# Designing a nanobody against a Tindallia 8-oxo-dGTP diphosphatase

A leucine in a loop of the target, an 8-oxo-dGTP diphosphatase from Tindallia, sits among the aromatic side chains of a nanobody. Nearby, helices offer a mixture of hydrophobic and acidic residues. Every structure and outcome here comes from a computer model, and none has been tested at the bench.

Target sequence: MIHVTAAILRNESNKILIARRPPGKNLAGYWEFPGGKIEENESPEESLKRELKEEMNITVEVGKQLGETTHTYDTFTVHLMLYETALLSGDIQLKEHDRMAWVAAEELLDYLMAPADLPMIENLINTD

Starting nanobody: EVQLVESGGGLVQAGGSLRLSCVASGITGGLKYMAWYRQPPGNERDWVATIFKEIIRYADSVKGRFTVSRDNAKNTLYLQMNSLEPEDTATYYCWDQYHAIWGQGTLVTVSS

Predicted starting complex, target first:
Amino acid sequence: MIHVTAAILRNESNKILIARRPPGKNLAGYWEFPGGKIEENESPEESLKRELKEEMNITVEVGKQLGETTHTYDTFTVHLMLYETALLSGDIQLKEHDRMAWVAAEELLDYLMAPADLPMIENLINTD
Amino acid sequence: EVQLVESGGGLVQAGGSLRLSCVASGITGGLKYMAWYRQPPGNERDWVATIFKEIIRYADSVKGRFTVSRDNAKNTLYLQMNSLEPEDTATYYCWDQYHAIWGQGTLVTVSS
Repeated sequence: MIHVTAAILRNESNKILIARRPPGKNLAGYWEFPGGKIEENESPEESLKRELKEEMNITVEVGKQLGETTHTYDTFTVHLMLYETALLSGDIQLKEHDRMAWVAAEELLDYLMAPADLPMIENLINTD
Repeated sequence: EVQLVESGGGLVQAGGSLRLSCVASGITGGLKYMAWYRQPPGNERDWVATIFKEIIRYADSVKGRFTVSRDNAKNTLYLQMNSLEPEDTATYYCWDQYHAIWGQGTLVTVSS
């Protein structure tokens, strides 16, 4: 089982950041909430801060956990933990993803979202 | 194992209508997270419509012309396409978001 953190990062218009996985990676072309695998001896907060710096060159504050879910793909199982996240500094630079978008919660359904993110999307729509 | 098979594509004149079907097999619990995409010749797949539980959303280019629906008893997702335009020409795919499974597609050609 892979333990993954992901960020619900909102802009001033209350839109949520999503990013598209590049060609040549697992789930290429799928959109996701940014984040990644928790490394050895990392807290979820430390992991999200590291991943957003590595992937997007931004510094963030990690807030409360918004939920968690487990999803089984063909070859692995993901335990996804979703966190409220705020931008502290930096301009987004896509270092890993090939596209990004700021979307209203209900617009998430317009995108080819990674399967692991789906159970949490309904909660995001109902909260907004 | 989930499998999706689209049907109902064909050649139609502009202003015409078609109804696409997507029959799912191997699904338990109904068609909760389903979508239609289309791939115009030589282009990437474009989103058309989504059913997410009770929420239904459409791309702006098809609103008012296309209607998505499902029949869980038949494990079938439908796309009713009205007032077809040449730019609707594409291979149409159904998509099971939860299982990450695409159908093989059905070609729709709209002639002017």

Numbering is sequential along each chain, without an antibody scheme. That leucine is target Leu112, touched by binder Tyr37, Trp95 and Trp102. The binder's CDR2 loop faces the helical stretches around target Leu109 and Glu122, while CDR3 reaches target Tyr30, His71 and Leu118. Each candidate mutates the parent sequence, the best binder so far, and is judged against it.

## Phe52→Met and Ile55→Leu

What happens when CDR2 takes Phe52→Met and Ile55→Leu? The candidate is inferior by the score. In the parent, Phe52 rests on target Leu109, Leu118, Ile121 and Glu122, and Ile55 on Leu109 and Ile125. The replacements are still hydrophobic, but their placement is uncertain, so shape may matter too.

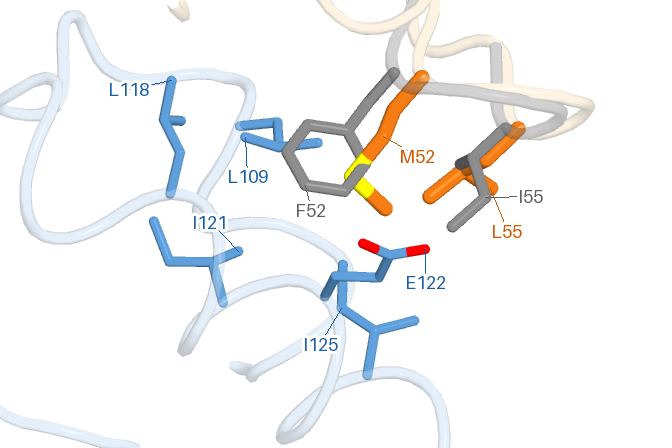
Phe52→Met and Ile55→Leu near target Leu109, Leu118 and Ile125, with old side chains gray, new ones orange and target residues blue. These views use one predicted model apiece and draw its polar contacts as dashes; the text follows the consensus of the predictions, so the two can differ.

## Phe52→Trp and Arg57→Pro

How do Phe52→Trp and Arg57→Pro fare in the same loop? They are predicted to be very damaging, and no reliable complex emerges. Binder Arg57 normally forms a salt bridge with target Asp110 and a hydrogen bond to the Glu106 backbone. Proline can do neither, and tryptophan may crowd the space phenylalanine fills.

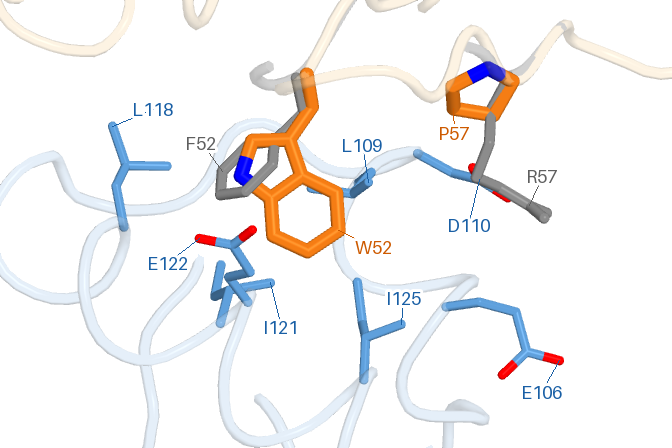
Phe52→Trp and Arg57→Pro overlaid on the parent's pose, near target Glu106, Asp110 and Leu118.

## Phe52→Tyr and Gln97→Met

What about Phe52→Tyr with Gln97→Met in CDR3? This candidate is far superior by the score and becomes the parent sequence. Tyr52 still lies against target Leu109 and Glu122 and adds a hydrogen bond to the Leu118 backbone. Met97 only grazes target Leu109, Pro115 and Leu118, where glutamine leaned on Leu118, and binder Ile55 loses Leu109. The new bond is a plausible cause, but either mutation could be responsible.

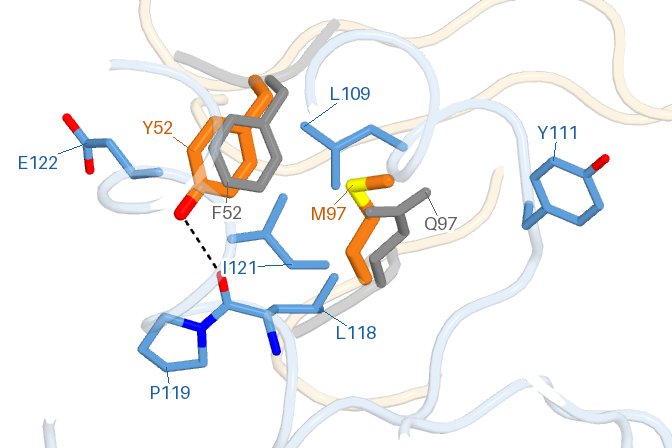
Phe52→Tyr and Gln97→Met beside target Leu109, Leu118 and Glu122.

## Tyr98→Ile and Ala100→Ile

Does CDR3 benefit from Tyr98→Ile and Ala100→Ile? The pair is expected to hurt. Ile100 settles on target Pro115, which alanine only brushed, but Ile98 gives up tyrosine's light touch on His71, Pro115 and Leu118. The gain apparently fails to cover the loss.

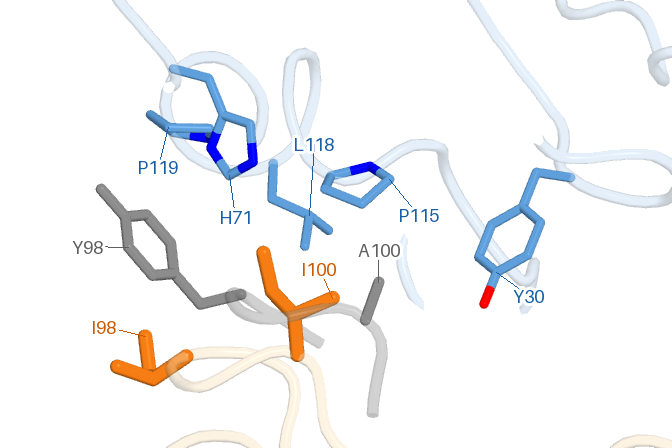
Tyr98→Ile and Ala100→Ile near target His71, Pro115 and Leu118.

## Arg57→Lys

Can Arg57→Lys, which preserves the charge, serve as well? It is predicted to be severely damaging. Arginine lies along target Glu106, Glu107 and Asp110, whereas lysine leaves the docking uncertain. Arginine's broad, flat guanidinium group may suit this acidic surface better than a compact amine.

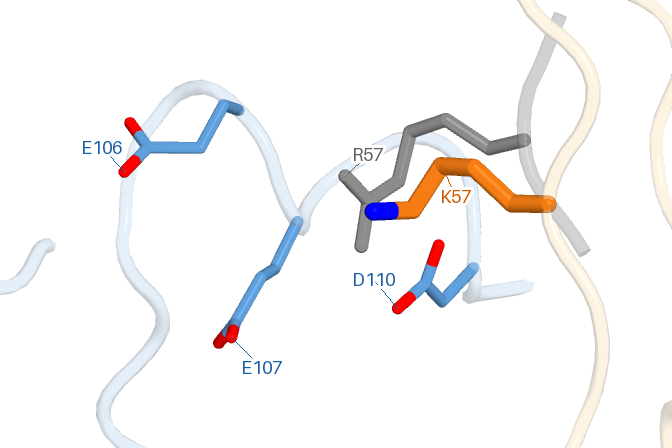
Arg57→Lys facing target Glu106, Glu107 and Asp110.

## Tyr52→Thr and Arg57→Lys

And if Tyr52→Thr accompanies Arg57→Lys? The result is much inferior by the score. Thr52 hydrogen-bonds to target Glu122 but loses the ring's packing, and Lys57 keeps only the bond to the target's Glu106 backbone. The salt bridges from binder positions 57 and 53, to Asp110 and Glu122 respectively, both disappear.

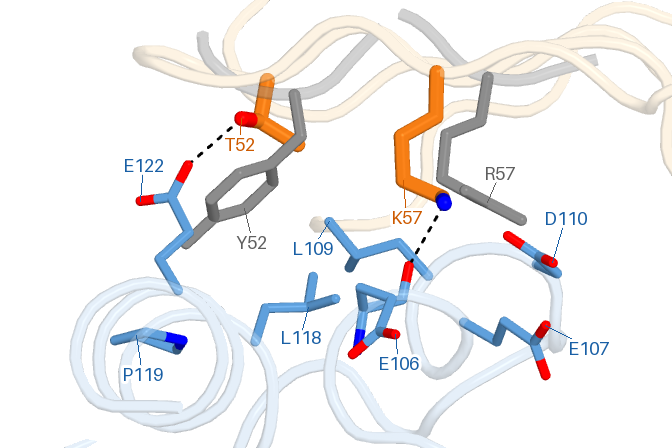
Tyr52→Thr and Arg57→Lys near target Glu106, Asp110 and Glu122.

## Tyr52→Phe and Arg57→Tyr

Where do Tyr52→Phe and Arg57→Tyr lead? They are expected to hurt badly, and the model cannot place the binder with confidence. One removes the hydroxyl available to the target's Leu118 backbone, and the other removes the charge opposite Asp110.

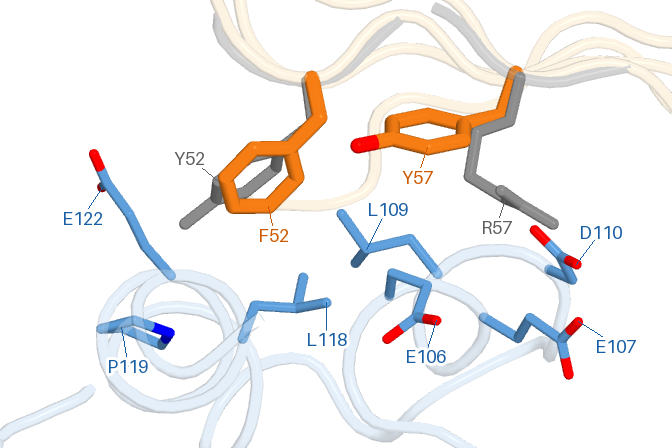
Tyr52→Phe and Arg57→Tyr laid onto the parent's pose, near target Asp110 and Leu118.

## Tyr52→Leu and Tyr98→Glu

What follows from Tyr52→Leu and Tyr98→Glu? The score marks the candidate as inferior. Leu52 keeps target Leu109 and Glu122 but has no hydroxyl for the Leu118 backbone, while Glu98 stays as peripheral as tyrosine. Binder Tyr33, Thr50 and Ile55 gain packing, yet Arg57 packs less and binder Glu44 loses its salt bridge to target Arg20.

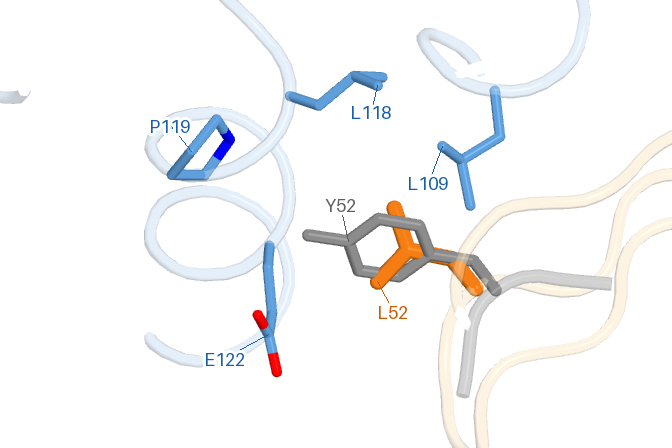
Tyr52→Leu beside target Leu109, Leu118 and Glu122.

## Thr50→Ala

How does CDR2 respond to Thr50→Ala? The mutation is predicted to be damaging. Threonine hydrogen-bonds to the backbone of target Leu109, which alanine scarcely reaches. Binder Tyr33 and Tyr52 gain packing, but that seems a poor trade for this bond and for the salt bridge to target Arg20, which also goes.

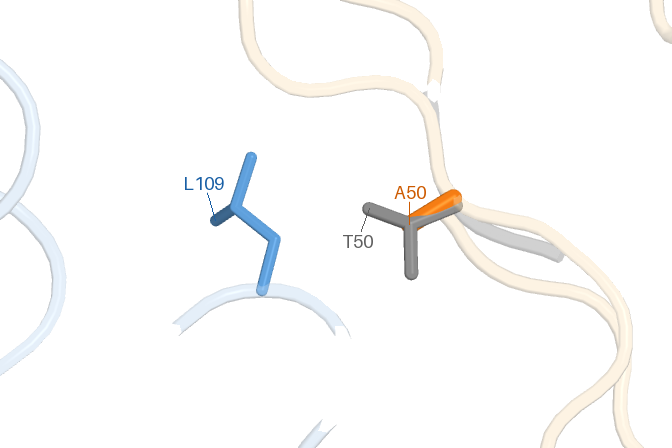
Thr50→Ala next to target Leu109.

## Arg57→Ser

Will a small polar residue do, as in Arg57→Ser? This is expected to hurt greatly, with no dependable binding position. Serine is uncharged and probably too short to span target Glu106, Glu107 and Asp110.

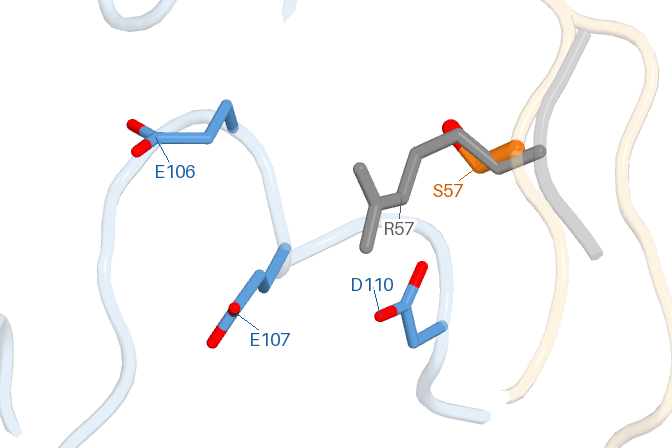
Arg57→Ser opposite target Glu106, Glu107 and Asp110.

## Tyr52→Thr and Arg57→Asp

What comes of pairing Tyr52→Thr with Arg57→Asp? The candidate is far inferior by the score, and its docking is unresolved. Threonine removes the ring from target Leu109, while aspartate would bring a negative charge to an already acidic patch, where repulsion is likely.

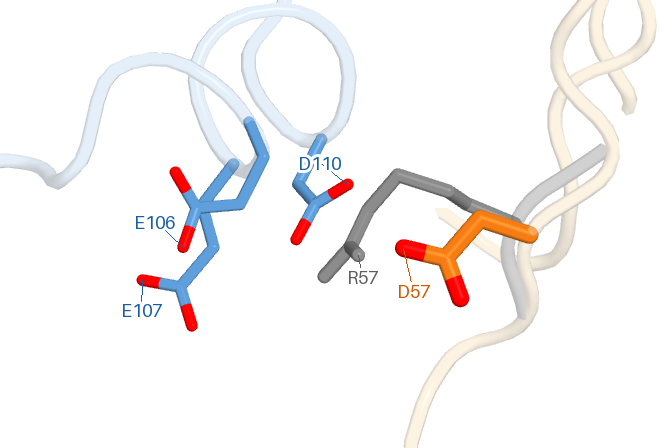
Arg57→Asp superimposed on the parent's pose, near target Glu106, Glu107 and Asp110.

## Ile55→Arg

What does Ile55→Arg do in CDR2? It is predicted to be highly advantageous, and the parent sequence now carries it. Isoleucine rests on target Ile125, whereas arginine only skims Ile125 and Glu106. Meanwhile, binder Thr50 gains packing on target Leu109, and Tyr52 on Ile125. Arginine's own contacts hardly explain the gain, which may reflect a better-seated loop or general attraction to the acidic surface.

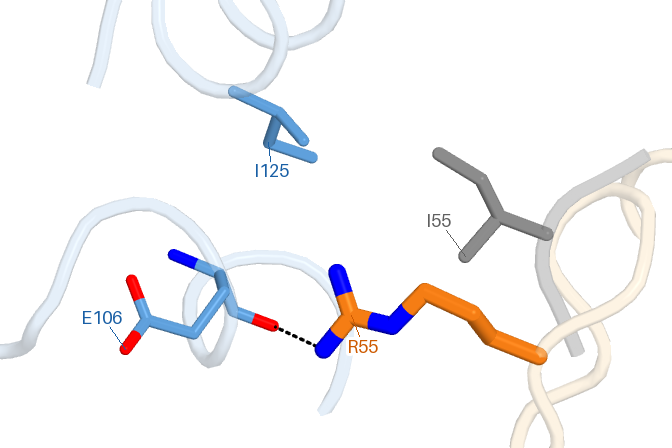
Ile55→Arg near target Glu106 and Ile125.

## Thr50→Asp and Arg55→Glu

How are Thr50→Asp and Arg55→Glu received? Together they are expected to hurt severely, leaving no convincing complex. Thr50's hydrogen bond and packing at target Leu109 and Arg55's place near Glu106 pass to acidic side chains, which the target's own acids probably repel.

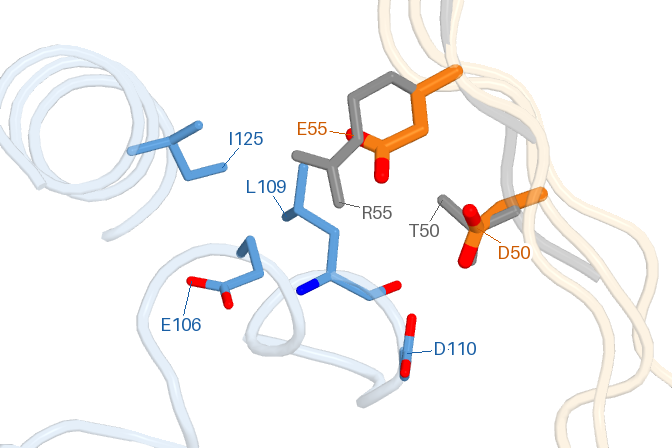
Thr50→Asp and Arg55→Glu overlaid on the parent's pose, near target Glu106, Leu109 and Asp110.

## Tyr33→Met and Arg57→Ile

What if Tyr33→Met in CDR1 joins Arg57→Ile? By the score this is far inferior, with an uncertain pose. Binder Tyr33 only brushes target Glu122, but Arg57 in this parent forms salt bridges with Glu107 and Asp110. Losing those is the likelier cause.

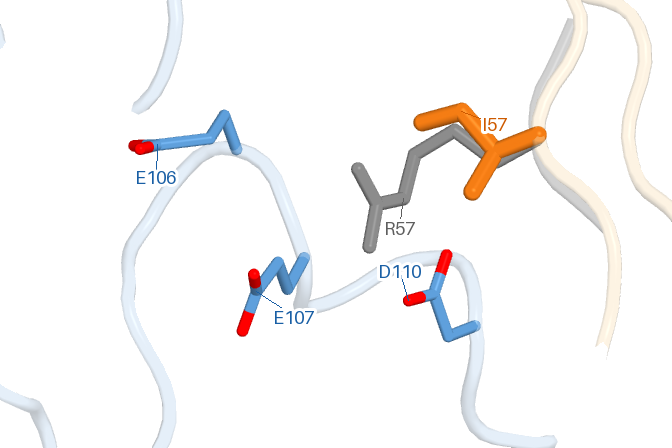
Arg57→Ile laid onto the parent's pose, facing target Glu107 and Asp110.

## Met97→Glu

Is there room in CDR3 for Met97→Glu? The prediction is that it is very damaging, and the binder has no reliable placement. Methionine now packs against target Leu109, and a carboxylate would probably shed water there without finding a charged partner.

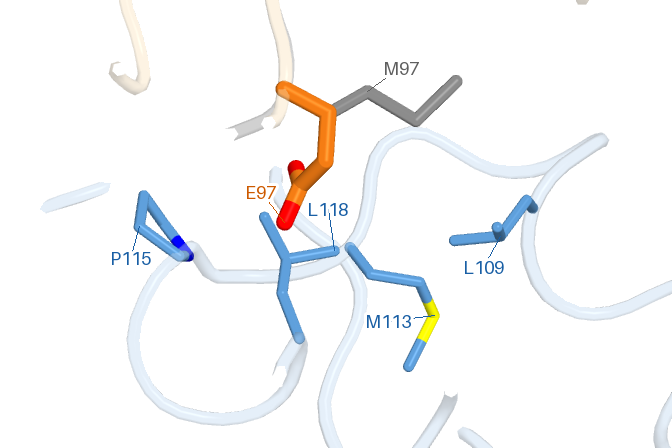
Met97→Glu superimposed on the parent's pose, near target Leu109, Pro115 and Leu118.

## Arg57→Lys again

How does Arg57→Lys behave in the present parent? It is expected to hurt greatly here too. Lysine retains the salt bridges to target Glu107 and Asp110 but loses packing on Glu107, and binder Thr50 loses its packing on Leu109. These modest differences explain the large drop only partly, and suggest that charge alone is insufficient.

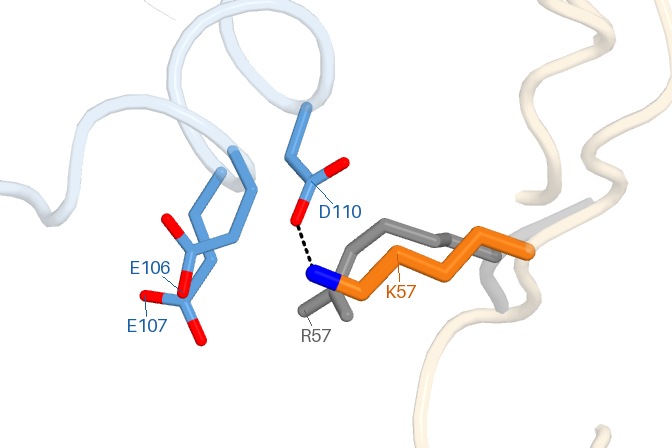
Arg57→Lys beside target Glu107 and Asp110.

## Arg55→Ile and Met97→Leu

What is the effect of Arg55→Ile with Met97→Leu? This combination is inferior by the score. Ile55 lacks even arginine's faint contact with the target, and Leu97 merely grazes Leu109, where methionine packs. Binder Thr50 also stops packing on Leu109, consistent with Arg55 helping to seat CDR2.

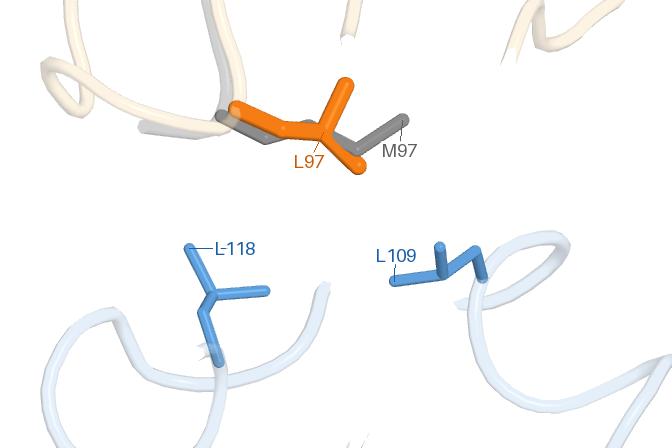
Met97→Leu near target Leu109 and Leu118.

## Tyr98→Arg and Ala100→Asn

What do Tyr98→Arg and Ala100→Asn bring to CDR3? They are predicted to be advantageous, and both enter the parent sequence. Arg98 lies against target Leu118, which tyrosine only brushed. Asn100 keeps alanine's contact with target Pro115 and adds packing and a hydrogen bond to Tyr30. Either could account for the improvement.

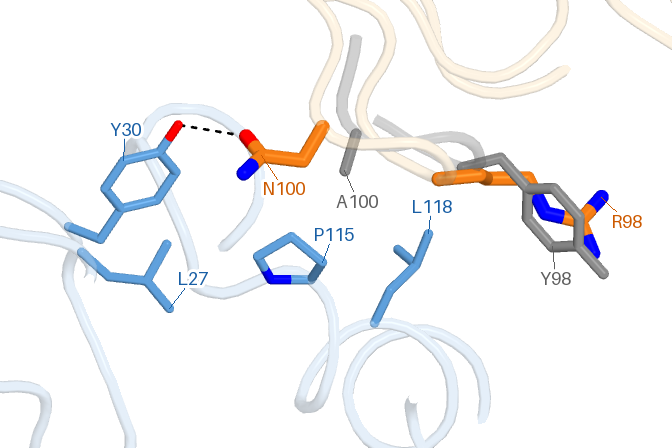
Tyr98→Arg and Ala100→Asn near target Tyr30, Pro115 and Leu118.

## Tyr52→Leu and Arg98→Ser

How do the smaller residues of Tyr52→Leu and Arg98→Ser compare? They are much inferior by the score. Tyr52 covers target Leu109, Glu122 and Ile125 and hydrogen-bonds to Glu122, whereas leucine keeps only Leu109. Ser98 trades packing on target Leu118 for glancing contact with it and His71.

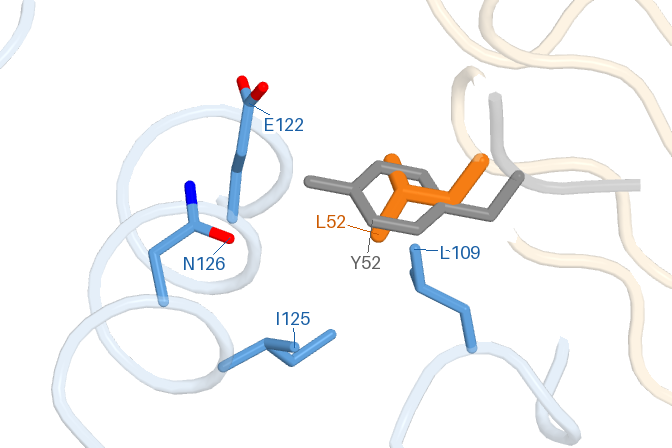
Tyr52→Leu beside target Leu109, Glu122 and Ile125.

## What this target wants

The best design carries Phe52→Tyr, Ile55→Arg, Gln97→Met, Tyr98→Arg and Ala100→Asn. It is far superior to the start by the score, and its interface is predicted with confidence.

Final nanobody: EVQLVESGGGLVQAGGSLRLSCVASGITGGLKYMAWYRQPPGNERDWVATIYKERIRYADSVKGRFTVSRDNAKNTLYLQMNSLEPEDTATYYCWDMRHNIWGQGTLVTVSS

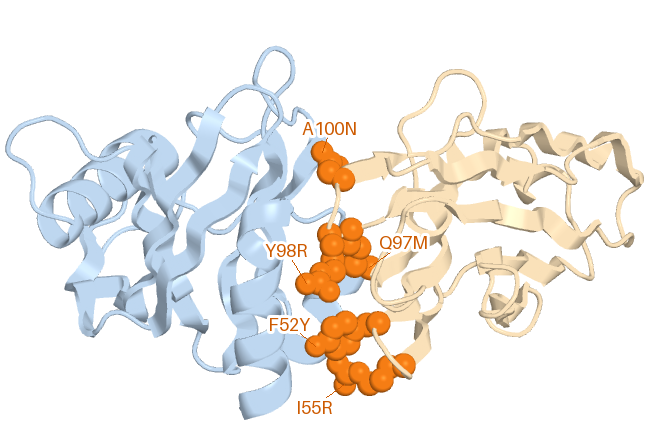
The final complex, with the target pale blue, the binder pale orange and the mutated side chains as orange spheres.

The predictions favor arginine at binder position 57, facing target Glu107 and Asp110, and a second arginine at 55. They favor threonine at 50 for the target's Leu109 backbone, and tyrosine at 52 for combined packing and hydrogen bonding around Glu122. In CDR3 they favor methionine at 97, a long side chain at 98 against target Leu118, and an amide at 100 for Tyr30. The preferences at 52, 97, 98 and 100 rest largely on paired mutations.

Binder Tyr37, Trp95 and Trp102 around target Leu112, Trp47 on Asp110, and the salt bridges from binder Glu44 to Arg20 and Lys53 to Glu122 complete the interface, though none is tested by mutation. The predictions argue against new acidic residues in CDR2 or at 97, smaller side chains at 52, and every tested replacement for Arg57, even lysine.